Side-chain swaps in a nanobody against a cyclin-like domain

The surface this nanobody covers is a mostly helical patch of hydrophobic, polar and charged residues on a cyclin-like domain-containing protein from Mesangiospermae. All structures and binding outcomes here are computed, and none comes from an experiment.

Target sequence: MKILGEALKLCQPINSNSISVHRPRFCTLLQLNKSAQELAAHIGEVVINKCFCTRRNPISISAADIYLACQLEDKRKTQAEICKVTGLTEVTLCKVYKELQQCPP

Starting nanobody: QVQLVESGGGLVQAGGSLRLSCTASGRTHNLGFNAWFRQAPGKEREFLATVFWRIGFEYYMDSVKGRFTISRDKGKNTVYLQMDSLKPEDTAVYYCTALGDNLDPERYWGQGTQVTVSS

Here is the predicted structure of the unmutated complex.
């Protein structure tokens, strides 16, 4: 039992925890409602579980998840607004967002 | 350009079901996302549910989770919204939307279809 528990800790990806740490702060700074924040979190979980080919840092993934959530709910945030809050360049946001959309099923 | 046309709206009694259709025409190849919104009289447009087809992602707002289901017939370029256990509060004009898969995606809207749920 103890050995299995330690193995499970070693298998947990560090990126998923890092993504969840940054997202609430960014969502607060962007003045997003709880609905958009929950959608962004769900996108992040699905992306991590299905799209292991993405090697971007957690801040970049969080920014792209938030941008996608905003587009889906028609809450229209600009790339510049996301970048100002997250510290990304618009070029980087564009690349990460595109990579999210190309994850295999 | 993409055109979306909704159909299947109508009058139904509370507890009943309806199936809305949203048929896309034009250059539909890279529409990665579909979503449904509704707008009741005197209220703001409400996001209901979305699907990201490439990865099988589905998300439903709590107000419709468990009662509404998105599906599609890829061969007919048609997305469906199955609505079960309808309530008078579900009375609204329902809109389907689609998003392209680019960074600043074009969003396409249907004309809307009226759903009226009587008690």
């Amino acid at each position: 039992m103890k050995i299995l528990g330690e193995a499970l800790k070693l298998c947990q990806p560090i990126n998923s925890n890092s993504i969840s740490v940054h997202r609430p702060r960014f969502c607060t700074l962007l003045q997003l409602n709880k609905s958009a924040q929950e959608l962004a979190a769900h996108i992040g979980e699905v992306v991590i579980n299905k799209c292991f080919c993405t090697r971007r840092n957690p801040i970049s993934i969080s920014a792209a998840d938030i941008y996608l959530a905003c587009q889906l709910e028609d809450k229209r945030k600009t790339q510049a607004e996301i970048c100002k809050v997250t510290g990304l360049t618009e070029v980087t946001l564009c690349k990460v967002y595109k990579e999210l959309q190309q994850c295999p099923p | 350009q993409v055109q979306l046309v909704e159909s299947g709206g109508g009058l139904v009694q509370a507890g009943g079901s309806l199936r809305l259709s949203c048929t896309a025409s034009g250059r539909t190849h890279n529409l990665g996302f579909n979503a449904w919104f509704r707008q009741a009289p005197g209220k703001e447009r409400e996001f209901l549910a979305t699907v990201f087809w490439r990865i099988g992602f589905e998300y439903y707002m709590d107000s419709v989770k468990g009662r509404f289901t998105i599906s599609r017939d890829k061969g007919k370029n048609t997305v469906y919204l199955q609505m079960d256990s309808l309530k008078p509060e579900d009375t609204a004009v329902y809109y389907c939307t689609a998003l392209g898969d680019n960074l600043d995606p074009e969003r396409y809207w249907g004309q809307g279809t009226q759903v009226t749920v009587s008690s």

Numbering is sequential along each chain rather than by an antibody scheme. Swaps are always in the binder, and the residues they contact are the target's. Each variant is compared with the baseline, the best design so far, and its swaps are kept only where stated.

1. G56 in CDR2 has no steady contact, and P105 in CDR3 only grazes target Q71 and Y97. Should G56Y+P105Y be considered a predicted gain-of-binding variant? No, it is about neutral. Y56 forms a backbone hydrogen bond with K50, and Y105 rests against Q71. Both sites seem to have room for a ring, with no net benefit.

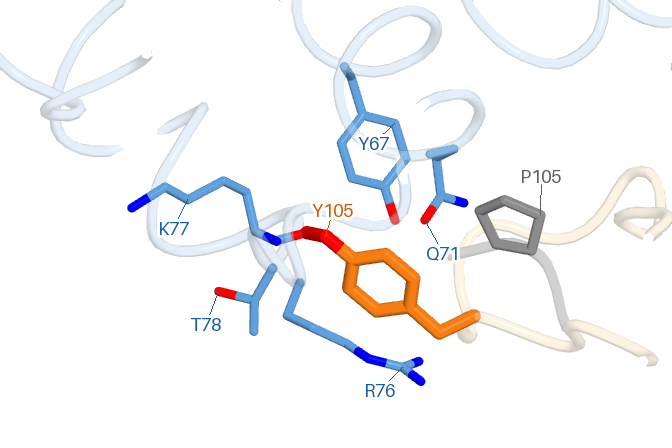
P105Y near target Y67, Q71 and R76, with the old binder overlaid on the new pose (old side chain gray, new orange, target residues blue). Here and below, any dashes link polar atoms that lie close in one sampled model; the text counts only contacts that most of the models share.

2. I55 in CDR2 touches target V46, while R107 in CDR3 forms a salt bridge with D74 and hydrogen-bonds to the Q71 and L72 backbone. Would I55V+R107K be expected to bind less well than the baseline? Yes, less well. No reliable pose emerges, so contacts cannot explain the loss or assign it to either swap.

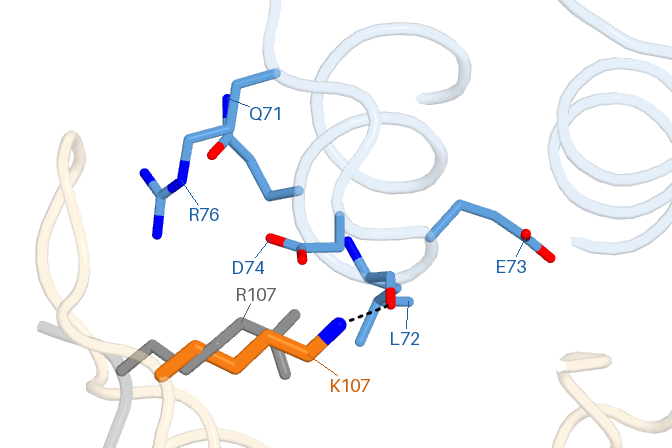
R107K beside target Q71, L72 and D74.

3. Besides I55 at target V46 and R107 at D74, the baseline has L103 in CDR3 against Q79, C94 and Y97, with a backbone hydrogen bond to Y67. Does I55R+L103W+R107W bring about stronger predicted binding? No, it weakens greatly. The binder's placement is uncertain, though tryptophan cannot form the salt bridge with D74, which may contribute.

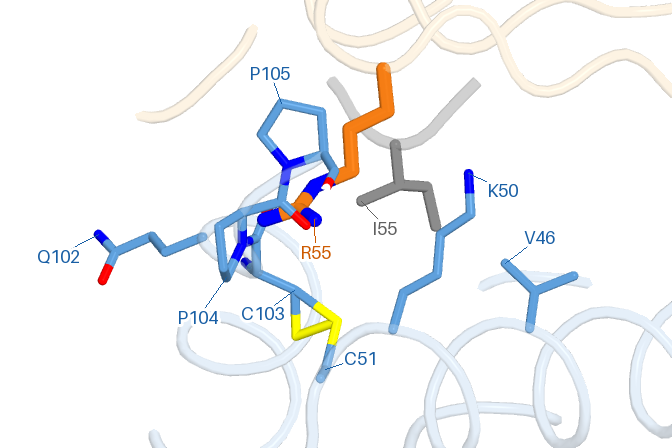
I55R near target V46, K50 and C51, with the variant overlaid on the earlier pose.

4. In CDR2, T50 touches target L72 and E58 brushes H42. Does T50S+E58Q count as a predicted gain of binding? No, it is a large loss. Serine lacks threonine's methyl group, which might matter beside L72, but without a dependable pose the cause stays open.

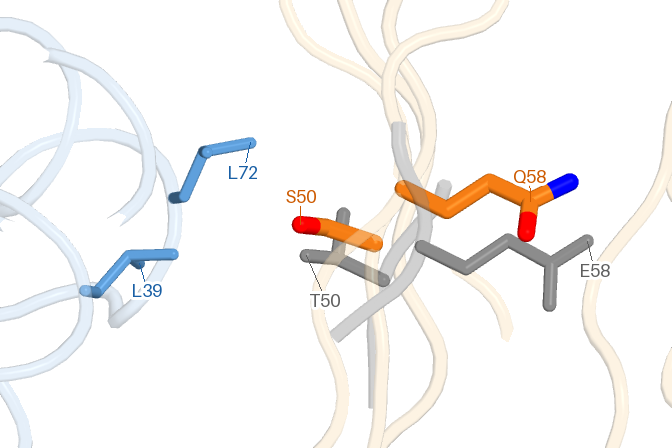
T50S+E58Q with target L39 and L72.

5. In CDR3, N102 grazes target Y97 and Q101, and D104 grazes Y67 and Q79. Is N102G+D104I expected to bind less well than the baseline? No, it is predicted to bind better and becomes the baseline. Both new residues make only faint contact, while binder L103 gains a backbone hydrogen bond to Q79 and leaves Y97. Glycine's flexibility or the removal of a charge may help the loop settle.

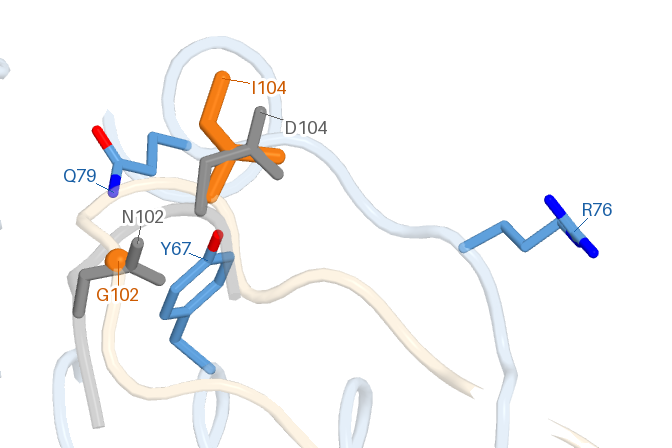
N102G+D104I near target Y67, R76 and Q79.

6. In CDR2, T50 touches target L72, R54 hydrogen-bonds to the Q101 and C103 backbone, and F57 covers L39, H42, I43 and V46. Does T50Y+R54H+F57A strengthen modelled binding? No, it weakens. Y50 reaches L39 and hydrogen-bonds to H42, but A57 keeps only V46 and H54 makes neither of arginine's bonds. Losing those bonds is one plausible cost.

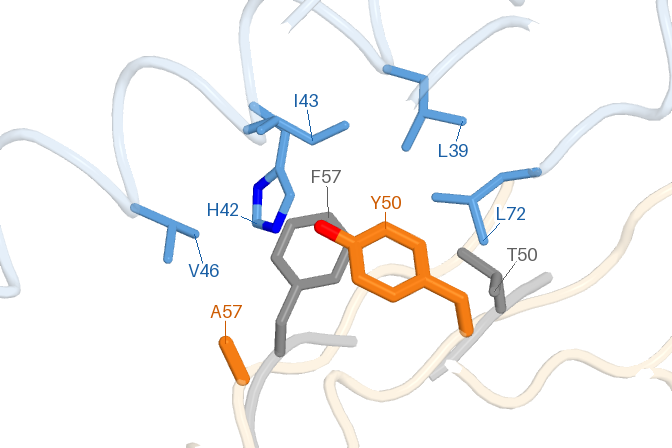
T50Y and F57A beside target L39, H42, V46 and L72.

7. R54 bonds to the target backbone at Q101 and C103, and G102 lies lightly against Y97. Should R54K+G102A be considered a predicted gain-of-binding variant? No, it loses binding. K54 only skims Q101, and A102 skims Y97 and K98. Lysine keeps the charge but lacks arginine's broad hydrogen-bonding head, and alanine may constrain the loop.

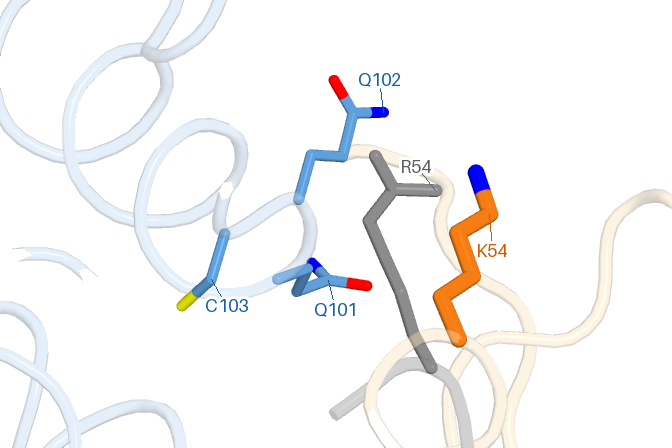
R54K near target Q101, Q102 and C103.

8. F52 in the binder's CDR2 leans on target Q101, and G102 grazes Y97. Would F52L+G102D be predicted to bind less well than the baseline? Yes, less well. L52 contacts L68 and L72 instead, D102 finds no steady partner, and binder R54 and R107 lose their bonds to the Q101 and L72 backbone. Extra hydrophobic contact apparently fails to compensate.

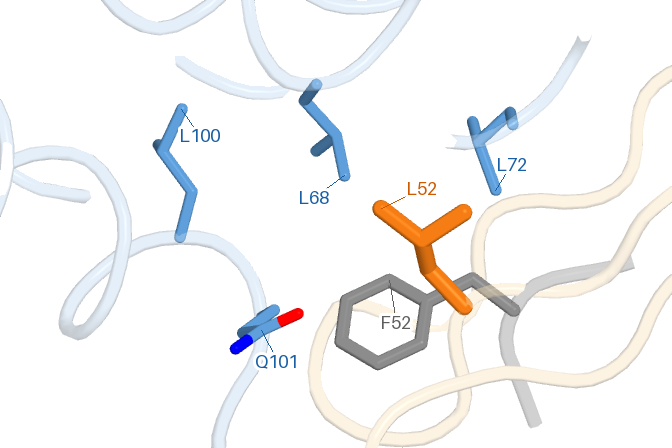
F52L among target L68, L72, L100 and Q101.

9. Binder F52 and R54 engage target Q101, while Y59 in CDR2 lies across E38, L39 and H42. Does F52L+R54H+Y59M bring about stronger predicted binding? No, it falls. L52 meets L68, H54 keeps a bond to the Q101 backbone but not C103, and M59 misses E38. Reduced reach at several sites may add up.

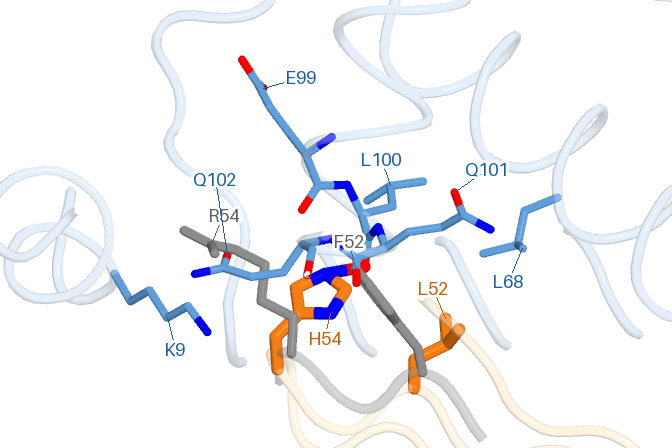
R54H and F52L near target L68, Q101 and Q102, with the old binder overlaid on the new pose.

10. In CDR3, L99 sits against target Q71 and L72, and P105 against Q71 and Y97. Is L99H+P105A a predicted gain-of-binding variant? No, it loses binding. H99 hardly reaches leucine's partners, and framework F37 and F47 leave E73. A105 gains a backbone hydrogen bond with R76, but binder R107 now lies near that like charge. Looser packing and repulsion could both contribute.

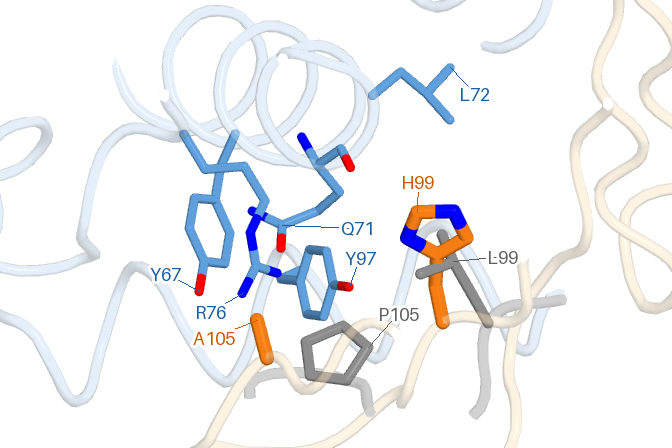
P105A+L99H near target Q71, L72, R76 and Y97.

11. Y59 spans target E38, L39 and H42, and I104 just brushes Y67. Would Y59R+I104L be expected to bind less well than the baseline? Yes, far less well. R59 forms a salt bridge with E38 but gives up H42, L104 grazes Q79, and framework M61 leaves S35. A flat ring may suit this helix better than a charge, although the contacts hardly explain so large a drop.

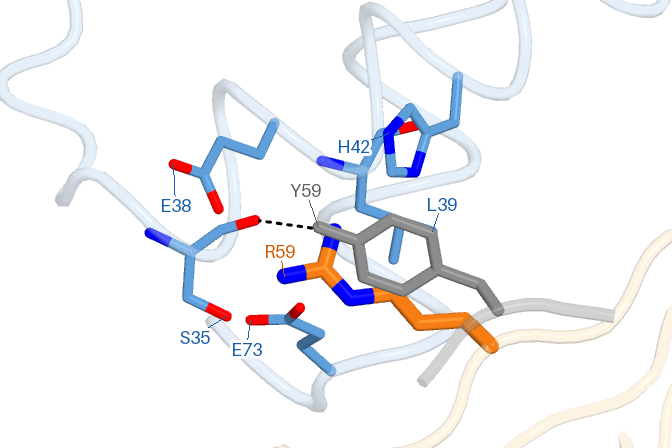
Y59R beside target E38, L39 and H42.

12. F33 in CDR1 contacts target L68, L72 and Q101, and I55 contacts V46 and C103. Does F33L+I55L improve computed binding? No, it weakens. L33 retains only L72, L55 retains only C103, and binder R54 loses its bond to Q101. Shape seems to matter here as well as hydrophobicity.

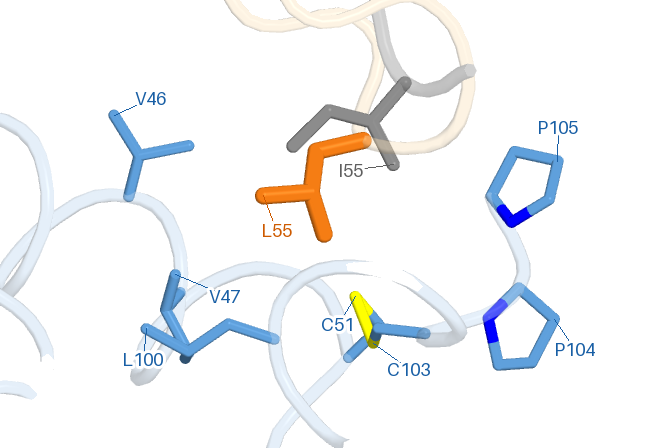
I55L near target V46, C51 and C103.

13. F33 meets target L68, L72 and Q101, Y59 covers E38, L39 and H42, and G102 grazes Y97. Should F33L+Y59G+G102F be considered a predicted gain-of-binding variant? No, it loses binding. The pose shifts: L33 touches I43 and L72, and L33 and F102 form backbone hydrogen bonds with Q101 and Y97 respectively. G59 has no steady contact, and losing that ring may help unseat the binder.

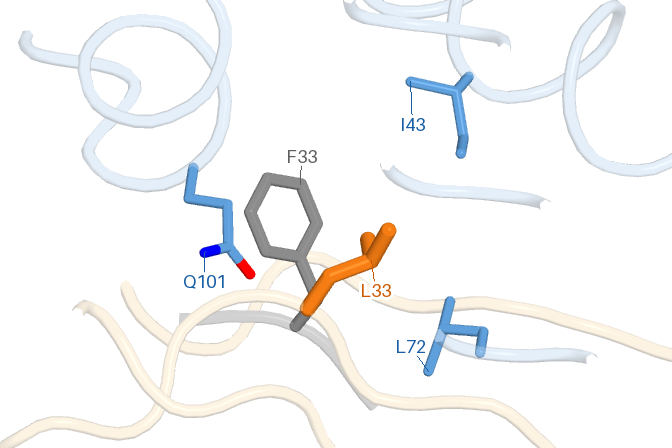
F33L near target I43, L72 and Q101, with the old binder overlaid on the new pose.

14. E58 brushes target H42, while L103 touches C94 and K98 and has a backbone hydrogen bond with Q79. Is E58L+L103W predicted to bind less well than the baseline? No, about as well. L58 remains marginal, and W103 keeps C94 and the Q79 bond but not K98. Tryptophan seems tolerable here, suggesting that it does not alone explain variant 3.

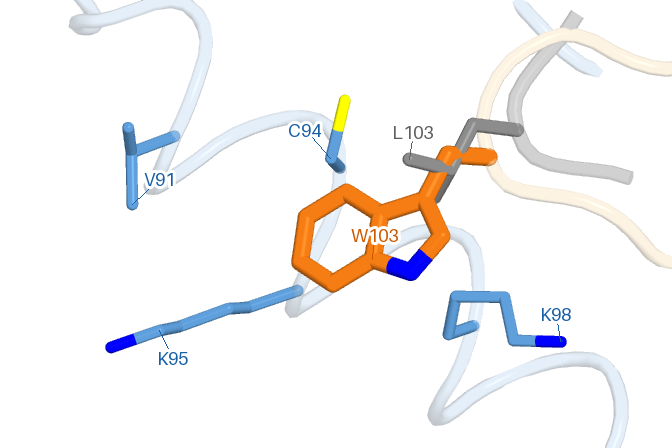
L103W beside target V91, C94 and K98.

15. L103 engages target Q79, C94 and K98, and R107 holds D74 and the Q71 and L72 backbone. Does L103Y+R107K bring about stronger predicted binding? Yes, and both swaps join the baseline. Y103 keeps leucine's partners, K107 keeps only the salt bridge, and framework R45 also pairs with D74. Tyrosine may fit well along K98, though the contacts do not clearly explain the gain. Lysine's acceptance here casts suspicion on I55V in variant 2.

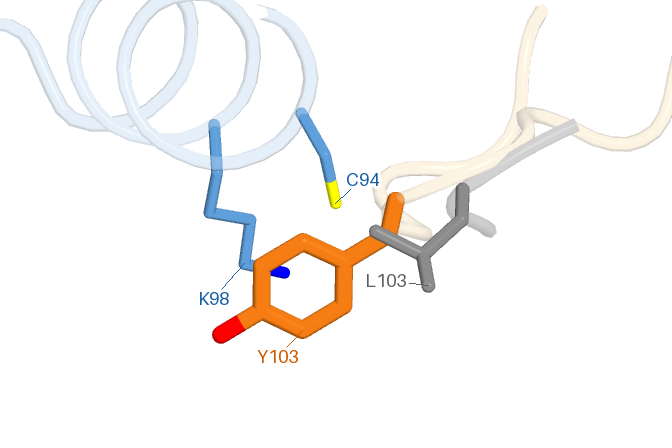
L103Y beside target C94 and K98.

16. Binder F33 contacts target L68, L72 and Q101, binder F52 contacts Q101 and C103, and F57 covers L39, H42, I43 and V46. Does F33Y+F52H+F57S count as a predicted gain of binding? Yes, it gains and becomes the baseline. Y33 adds I43 and a backbone hydrogen bond with Q101, H52 bonds to the L100 and Q101 backbone, and S57 makes little contact. Polar rings probably suit the exposed backbone at this helix end, but no swap can be credited alone.

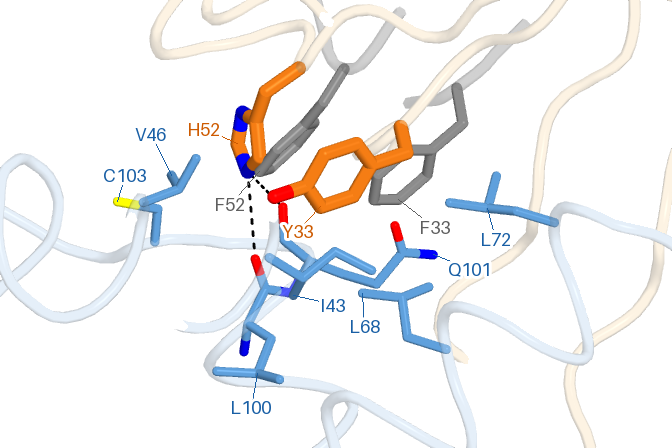
F33Y and F52H near target I43, L72, L100 and Q101.

17. I55 touches target K50 and C103, D101 in CDR3 hydrogen-bonds to Q102, and binder P105 rests on Y67 and Y97. Would I55Y+D101P+P105L be expected to bind less well than the baseline? Yes, less well. Y55 reaches target F52 and bonds to the C103 backbone, and L105 adds Q71. However, P101 loses the Q102 bond and binder L99 loses its bond to Q101. Proline, which is rigid and cannot donate hydrogen bonds, may disturb the loop.

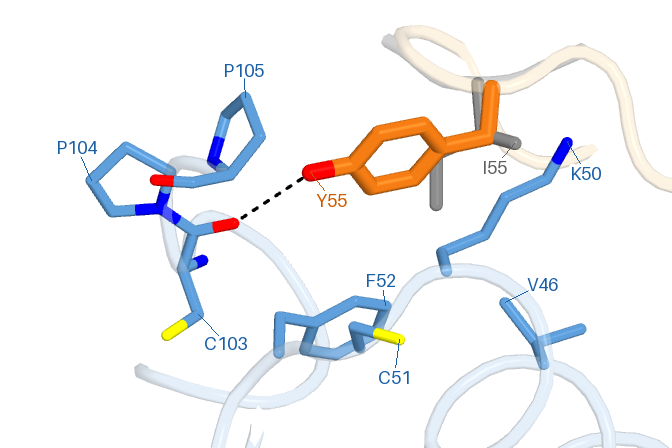
I55Y near target K50, F52 and C103.

The best design is variant 16, carrying F33Y+F52H+F57S+N102G+L103Y+D104I+R107K. Its interface is confidently modelled, and it is predicted to bind far better than the start.

Final nanobody: QVQLVESGGGLVQAGGSLRLSCTASGRTHNLGYNAWFRQAPGKEREFLATVHWRIGSEYYMDSVKGRFTISRDKGKNTVYLQMDSLKPEDTAVYYCTALGDGYIPEKYWGQGTQVTVSS

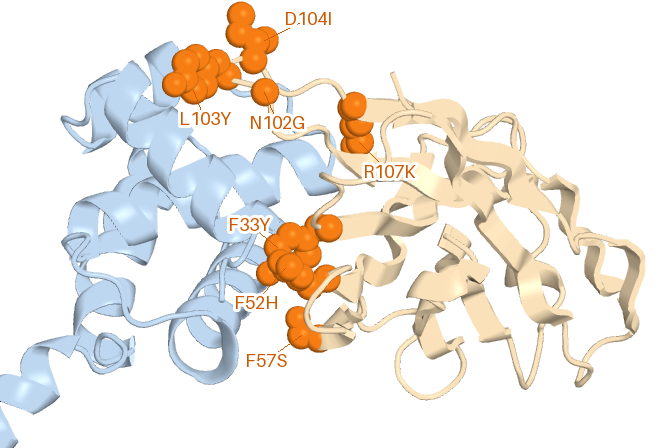
The final complex, with the target pale blue, the binder pale orange and the side chains that differ from the start as orange spheres.

The predictions favor hydrophobic cover for target L68 and L72, supplied by an aromatic ring at binder position 33, L99 and framework F37. They also favor hydrogen bonds to target L100, Q101 and Q102, made by binder Y33, H52, R54, D101 and the CDR3 backbone. Around these, binder Y59 covers E38, L39 and H42, I55 meets K50 and C103, and Y103 lies against C94 and K98. Target D74 is best matched by a positive side chain at binder position 107, while position 57 can do without its ring.

The predictions argue against leucine at binder position 33 or 52, a side chain in place of G102, and the replacements tried for T50, R54, I55, Y59, L99 and D101. Every swap comes in company, so these are tendencies rather than isolated effects.